# Designing a nanobody against HpaR

A glutamate projects from a helix of HpaR, the homoprotocatechuate degradation operon regulator of Burkholderiales, where the starting nanobody meets it with both backbone and side chains. Every structure and outcome here is computed: a prediction, rather than an experiment, decides how each variant fares.

Target sequence: MSPNTSSLRRPERIDALLLFRLSKIVSLGGSIVTRLCEGGYGITRREWAVLAILVTQDRLSWTEVAQRAELDDARLSRAVSSLVAKGLAQKTSDPNRHVHLASTERGQDLYAEIFPFTQAIHTQLLENLDDTSVKALDHALSVVHAQAERLARESALPKADRRLGRGRSPTS

Starting nanobody: QVQLVESGGGLVQPGRSLRLSCAASGYTFDRFTRAWYRQAPGKQRELVASINFFGTTKYADSVKGRFTISRDNGKNTVYLQMNSLKPEDTAVYYCNVANGRYWGQGTQVTVSS

Computed backbone of the complex, before any changes:
């Protein structure tokens, strides 16, 4: 029993860090959504995320979808190709060769079917919180999100270098 | 094009039964939630019963124990068995698929002496 580790302001172990605790919640919630999507509806959780973005937003560019879905281009390309093949999404181009992504009528049908299940999961996750706690959580999430955006934008840390750990020589 | 056609409505005396049917065409709805809604004059449309892909059913409190929703995916059809009908059940009954995406034209159910 650790009675003096209840404060979020003074985490003493990695599993008490806010980001670690949030990642565990996201992982557990994601596994439930994965079983729903793959077990019931023939799409992956990644495809579900992309579809939901397209249904809720009109005429998004490739870059906007990638950012909102938190996917690199390769993963987005595979998800979009799969959704297009399934008749759930479509690509369109304007005369300036900008690619727009949108859902189809079948994609909107599937979104309308799946989304209430995700709402039920959401409701159950909050079920043991009173209204005051829910309001406090909502506010705290907004504030922490804004701070995370500021820190990511203003960080002095170097960018990730995927070439670390390779013995590459400089070439001319 | 998706079409939903309700049948089985009519005029009946209190205490009697009716079975509504909703046949869908133009798309296969075996993985979609099928539902019955009703609307009495001057009132908002309300959910009566639903059945989702997994077979989970949901009923309005006012009809629990009296109404049963079922489906036959081989016929692309959903049913509402309505037992022990009351005057309060008088309404136009609508078939719905995909949580509000598709609606039938409705069938009148009237329960009166």
């Amino acid at each position: 029993m650790s009675p003096n580790t209840s404060s979020l302001r003074r985490p003493e172990r990695i599993d008490a860090l806010l980001l670690f605790r949030l990642s565990k919640i996201v992982s557990l919630g994601g596994s439930i959504v994965t079983r729903l999507c793959e077990g019931g509806y023939g799409i992956t959780r990644r495809e579900w995320a992309v579809l939901a973005i397209l249904v809720t937003q009109d005429r998004l560019s490739w870059t906007e979808v990638a950012q909102r879905a938190e996917l690199d281009d390769a993963r987005l390309s595979r998800a979009v190709s799969s959704l297009v093949a399934k008749g759930l999404a479509q690509k369109t181009s304007d005369p300036n060769r900008h690619v727009h992504l949108a859902s189809t009528e079948r994609g909107q049908d599937l979104y309308a079917e799946i989304f209430p299940f995700t709402q039920a999961i959401h409701t159950q996750l909050l079920e043991n919180l009173d209204d005051t706690s829910v309001k406090a959580l909502d506010h705290a999430l907004s504030v922490v999100h804004a701070q995370a955006e500021r820190l990511a934008r203003e960080s002095a840390l170097p960018k990730a270098d995927r070439r670390l750990g390779r013995g590459r020589s400089p070439t001319s | 094009q998706v079409q939903l056609v309700e049948s089985g409505g009519g005029l009946v005396q209190p205490g009697r039964s009716l079975r509504l049917s909703c046949a869908a065409s133009g798309y296969t709805f075996d993985r979609f939630t099928r539902a019955w809604y009703r609307q009495a004059p001057g009132k908002q449309r309300e959910l009566v019963a639903s059945i989702n892909f997994f077979g989970t059913t949901k009923y309005a409190d006012s009809v629990k124990g009296r109404f049963t929703i079922s489906r036959d995916n081989g016929k692309n059809t959903v049913y509402l068995q309505m037992n022990s009908l009351k005057p309060e059940d008088t309404a136009v009954y609508y078939c719905n698929v995909a949580n509000g995406r598709y609606w039938g034209q409705g069938t009148q159910v009237t329960v009166s002496s």

Numbering is sequential along each chain and follows no antibody scheme. The glutamate is target E113, part of an acidic stretch with E105 and D109 that also carries the basic R106. Target L36, G40, Y41 and F117 form a less polar patch, facing the binder's CDR2 loop. Each variant is made from, and compared with, the best design so far, called the parent sequence.

## 1. F32Y and F53L

Do F32Y and F53L disrupt association with the target? Yes, predicted association is severely disrupted. In the parent sequence, binder F32 rests against target D109, L110 and E113, and binder F53 against G40 and Y41. The variant cannot be placed reliably, and the effects of the added hydroxyl and the lost ring cannot be separated.

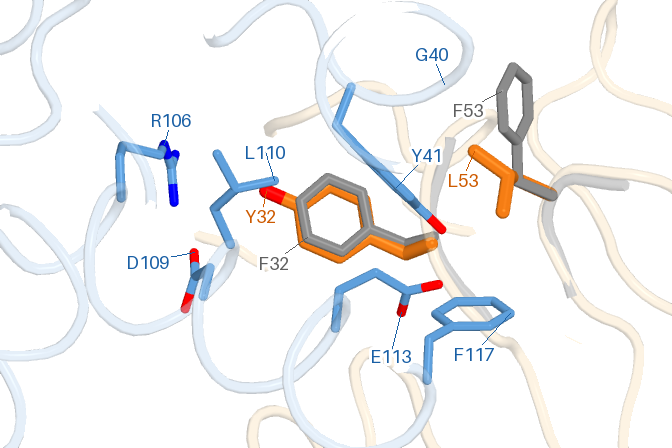
F32Y and F53L overlaid on the parent pose near target G40, Y41, D109, L110 and E113, with old side chains gray, new ones orange and target residues blue. Only one of the repeated predictions is pictured each time, with dashes for its possible hydrogen bonds; the text follows the consensus of the predictions, so the two can differ.

## 2. N52H

Is N52H at least as good as the parent sequence? No, its predicted binding falls short. Binder N52 in CDR2 lies against target F117. With histidine the binding position is uncertain, perhaps because the ring is too bulky here.

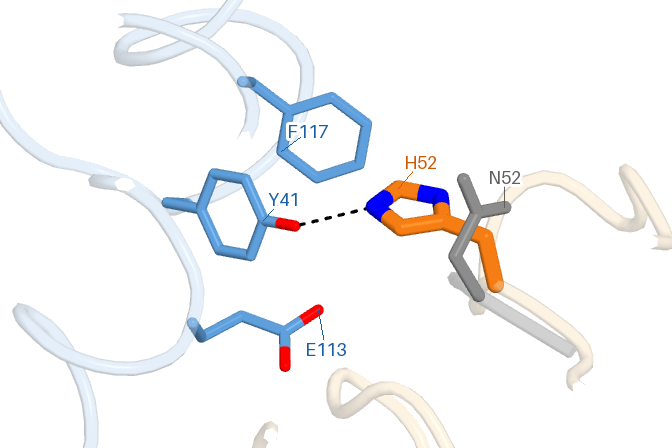
N52H beside target Y41, E113 and F117.

## 3. F54Y

How does F54Y compare with the parent sequence in affinity? It is predicted to fall far behind. Binder F54 sits among target L36, G40, Y41 and F117, while the tyrosine variant has no dependable placement. A hydroxyl may be costly to bury in this largely nonpolar patch.

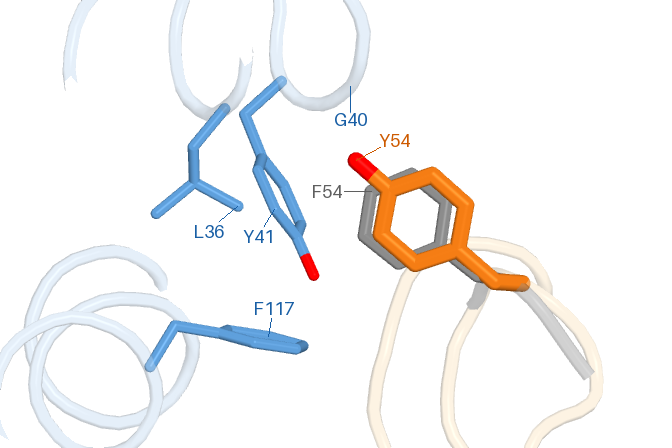
F54Y overlaid on the parent pose near target L36, G40, Y41 and F117.

## 4. T33S

Is T33S a gain-of-affinity mutation? No, predicted affinity is about the same. Serine keeps this CDR1 position's backbone and side-chain hydrogen bonds to target E113, so threonine's methyl group seems dispensable. Binder F53 loses contact with target Y41 at no evident cost. The parent sequence keeps T33.

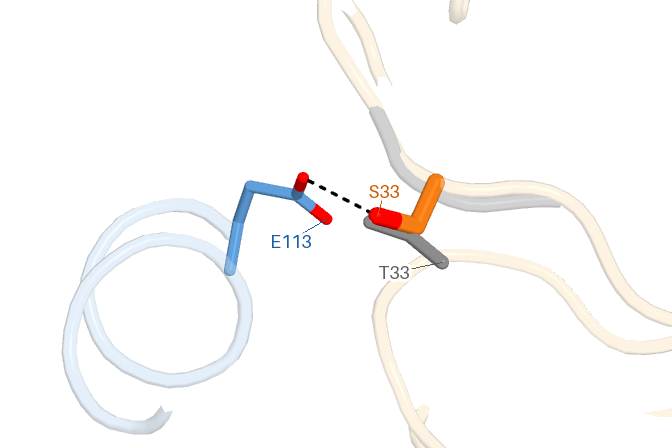
T33S beside target E113.

## 5. R31F and F32N

Do R31F and F32N weaken association? Yes, the modelled loss is large. Binder R31 hydrogen-bonds to the backbone of target G40 and leans on Y41. Phenylalanine cannot donate that bond, and asparagine at 32 removes the ring lying against target L110. Either could explain why no convincing complex emerges.

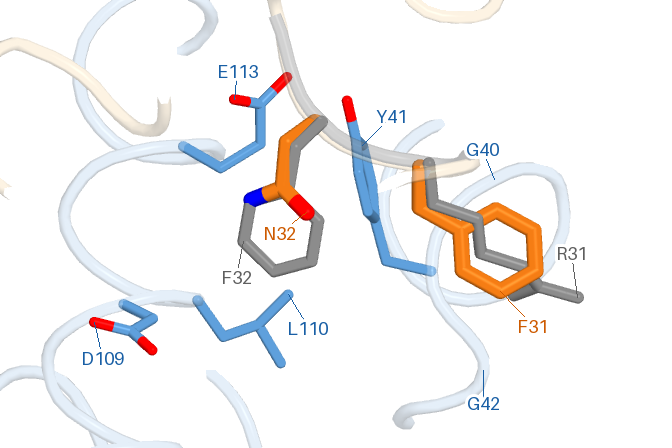
R31F and F32N overlaid on the parent pose near target G40, Y41, D109, L110 and E113.

## 6. R31Y and T33S

Does R31Y with T33S clear the bar set by the parent sequence? No, it is predicted to miss widely, and its placement is unreliable. Since T33S alone is neutral, suspicion falls on R31Y, which may be unable to reproduce arginine's hydrogen bond to target G40.

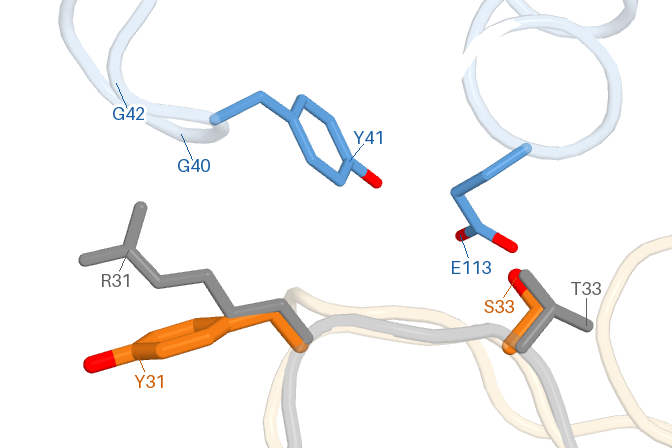
R31Y and T33S overlaid on the parent pose near target G40, Y41 and E113.

## 7. F54Y and R101A

Where does F54Y with R101A stand against the parent sequence? Far below it in computed affinity, with no settled binding position. Alanine removes binder R101's salt bridge to target D109 and the long side chain that reaches Q108 and A112. However, F54Y is very damaging alone, so the cost of R101A is unknown.

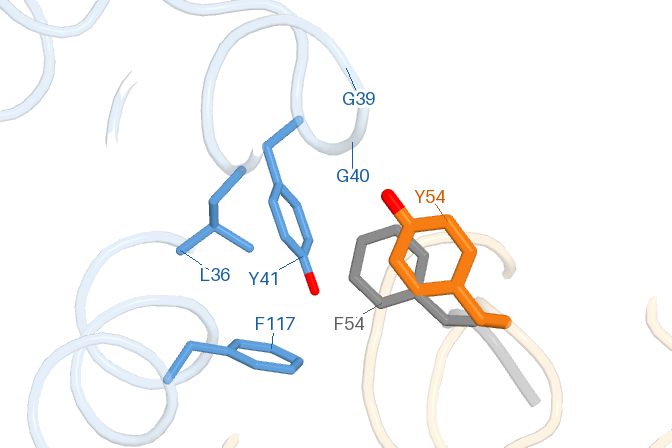
F54Y overlaid on the parent pose near target L36, G40, Y41 and F117.

## 8. N52D and F53I

Do N52D and F53I bring a gain in affinity? Yes, predicted affinity improves, and both enter the parent sequence. Like their predecessors, binder D52 touches target F117 and binder I53 touches G40 and Y41. Binder R31 and F54 both lose contact with Y41. The branched isoleucine may fit more comfortably, but the contacts do not explain the gain or single out either mutation.

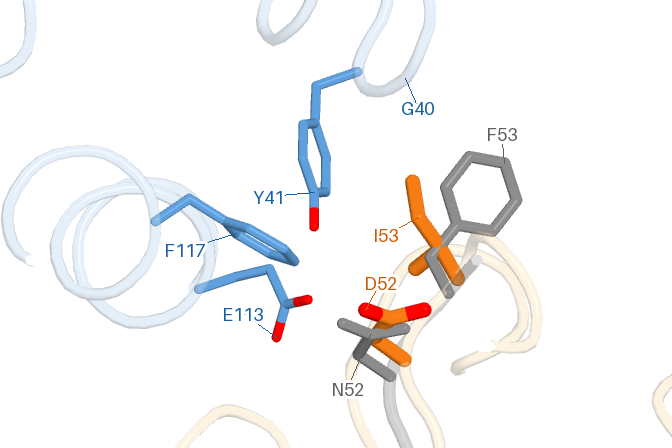
N52D and F53I beside target G40, Y41, E113 and F117.

## 9. Y27F and F32D

Do Y27F and F32D disrupt association? Yes, drastically in the prediction, which yields no trustworthy complex. Binder Y27, lying against target R106, loses only a hydroxyl. F32D is the likelier cause, since it replaces a ring with a negative charge beside target D109 and E113, though this pair cannot prove it.

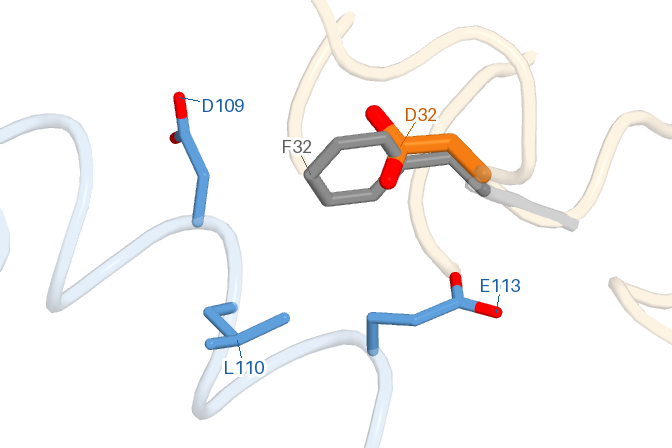
F32D overlaid on the parent pose near target D109, L110 and E113.

## 10. Y27S

Does Y27S measure up to the parent sequence? Yes, it surpasses it in predicted binding and is carried forward. Where tyrosine rests against target R106, serine hydrogen-bonds to it. R106 also gains a hydrogen bond with the backbone of binder T28 and contact with binder F32, suggesting that the smaller side chain lets CDR1 settle closer.

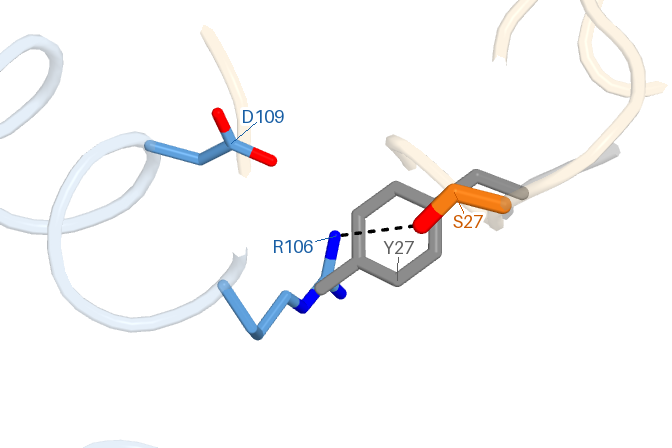
Y27S beside target R106 and D109.

## 11. N99E and R101S

How does N99E with R101S compare? Its expected affinity is far lower, and its placement is uncertain. In the current parent sequence, binder N99 touches target A112 and P116, while binder R101 forms salt bridges with E105 and D109 and a hydrogen bond with Q108. Both mutations make CDR3 more negative, which probably suits this acidic helix poorly.

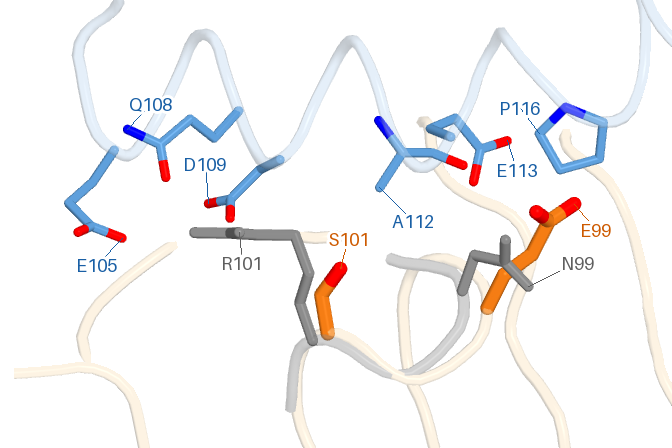
N99E and R101S overlaid on the parent pose near target E105, Q108, D109, A112, E113 and P116.

## 12. T28S and F54W

Do T28S and F54W raise affinity? Yes, computed affinity rises, and both are kept. Binder S28 retains the backbone hydrogen bond to target R106, and binder W54 meets L36, G40 and F117 as phenylalanine does. The broader ring may cover that patch better, although neither mutation is tested alone. Its acceptance suggests that size is not the trouble with F54Y.

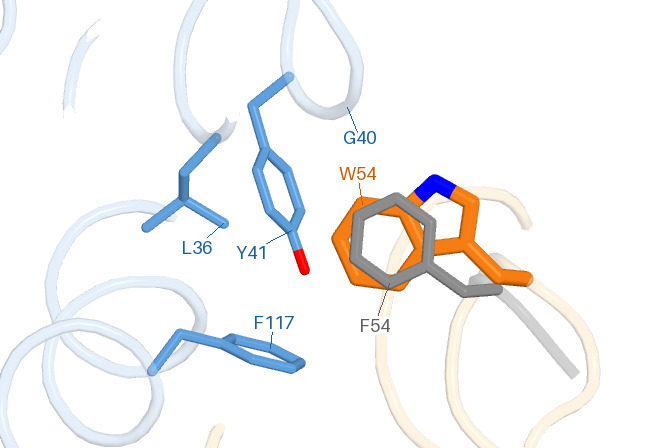
F54W beside target L36, G40, Y41 and F117.

## 13. S27D

Does S27D impair association? Yes, predicted association drops sharply. Binder S27 hydrogen-bonds to target R106, so aspartate might seem a natural partner, yet the variant finds no reliable placement. Repulsion from nearby target D109 is one possible reason.

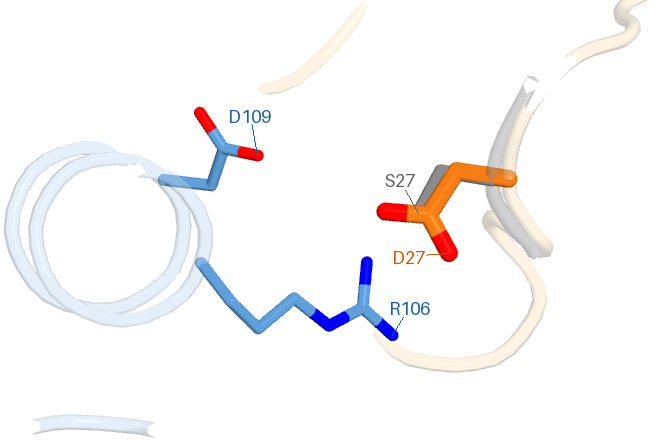
S27D overlaid on the parent pose near target R106 and D109.

## 14. A98S

Does A98S hold its own against the parent sequence? No, its modelled binding is far weaker. Binder A98 in CDR3 sits against target D109, whereas serine loses that contact and only grazes A112 and E113. Even a small polar addition seems to upset the fit.

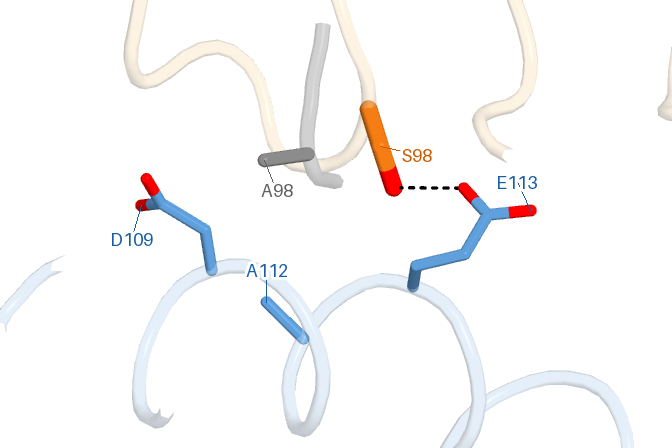
A98S beside target D109, A112 and E113.

## 15. I53F

How does I53F fare against the parent sequence? It falls short in predicted affinity. Binder I53 contacts target G40 and Y41, but phenylalanine keeps only G40, while binder R31 and W54 pick up Y41. This reversal supports isoleucine in the present setting, perhaps because it reaches Y41 directly.

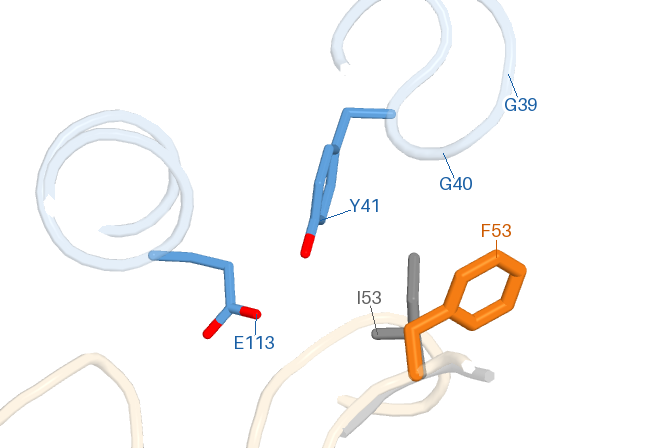
I53F beside target G39, G40, Y41 and E113.

## 16. F32V

Is F32V a gain-of-affinity mutation? No, it greatly reduces predicted affinity and leaves the binding position unresolved. Binder F32 spans target R106, D109, L110 and E113. Valine is also nonpolar, but is probably too short to cover that surface.

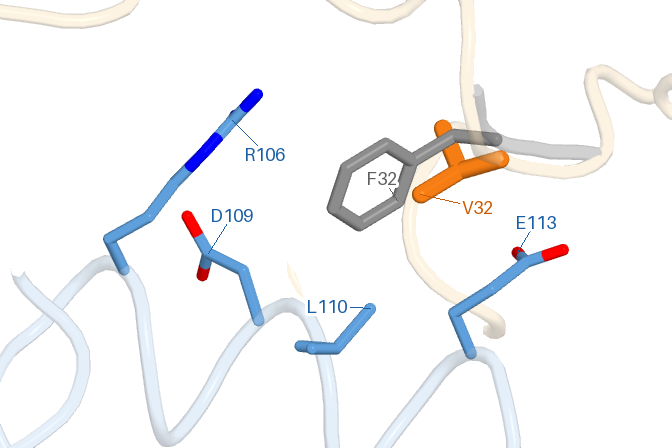
F32V overlaid on the parent pose near target R106, D109, L110 and E113.

## 17. Y102R

Does Y102R disrupt association? No, predicted association is promoted, and the mutation is kept. Binder Y102 lies against target D109 and hydrogen-bonds to it. Arginine preserves the close contact and forms salt bridges with E105 and D109, so better charge pairing is the likely reason.

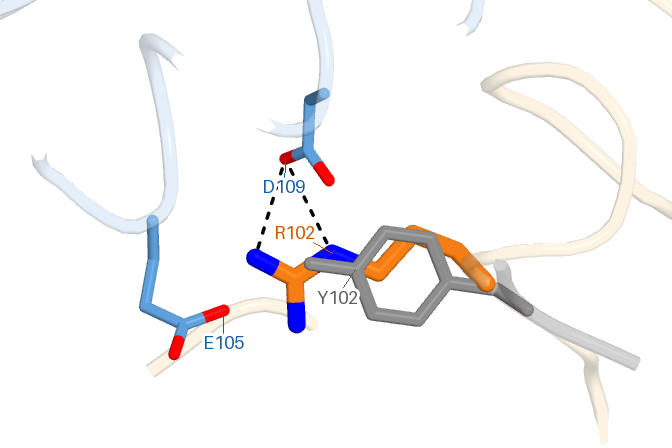
Y102R beside target E105 and D109.

## The resulting design

The best design carries Y27S, T28S, N52D, F53I, F54W and Y102R. It is predicted to bind far better than the starting nanobody, with a confidently modelled interface.

Final sequence: QVQLVESGGGLVQPGRSLRLSCAASGSSFDRFTRAWYRQAPGKQRELVASIDIWGTTKYADSVKGRFTISRDNGKNTVYLQMNSLKPEDTAVYYCNVANGRRWGQGTQVTVSS

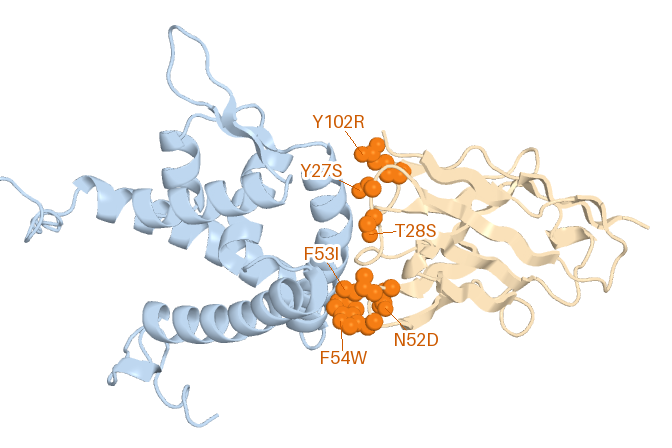
The whole final complex, with the target pale blue, the binder pale orange and side chains that differ from the start as orange spheres.

## What HpaR wants from a binder

Along the target's acidic helix, the predictions favor positive charge in CDR3, with binder R101 and R102 facing E105 and D109, and a small, nonpolar A98 nearby.

In CDR1, they favor phenylalanine at 32, since every variant replacing it does far worse, though only F32V is tested alone. Around it, they favor a small, neutral serine at 27 for target R106, arginine at 31 for the G40 backbone, and threonine or serine at 33 for E113.

In CDR2, they favor isoleucine at 53 against target G40 and Y41, and a large hydrophobic ring such as tryptophan at 54 against L36 and F117, with aspartate accepted at 52.

The predictions argue against aspartate at binder position 27, histidine at 52 and an added hydroxyl at 54 or 98. Less directly, the paired mutations also warn against making the binder more negative where it faces the acidic helix.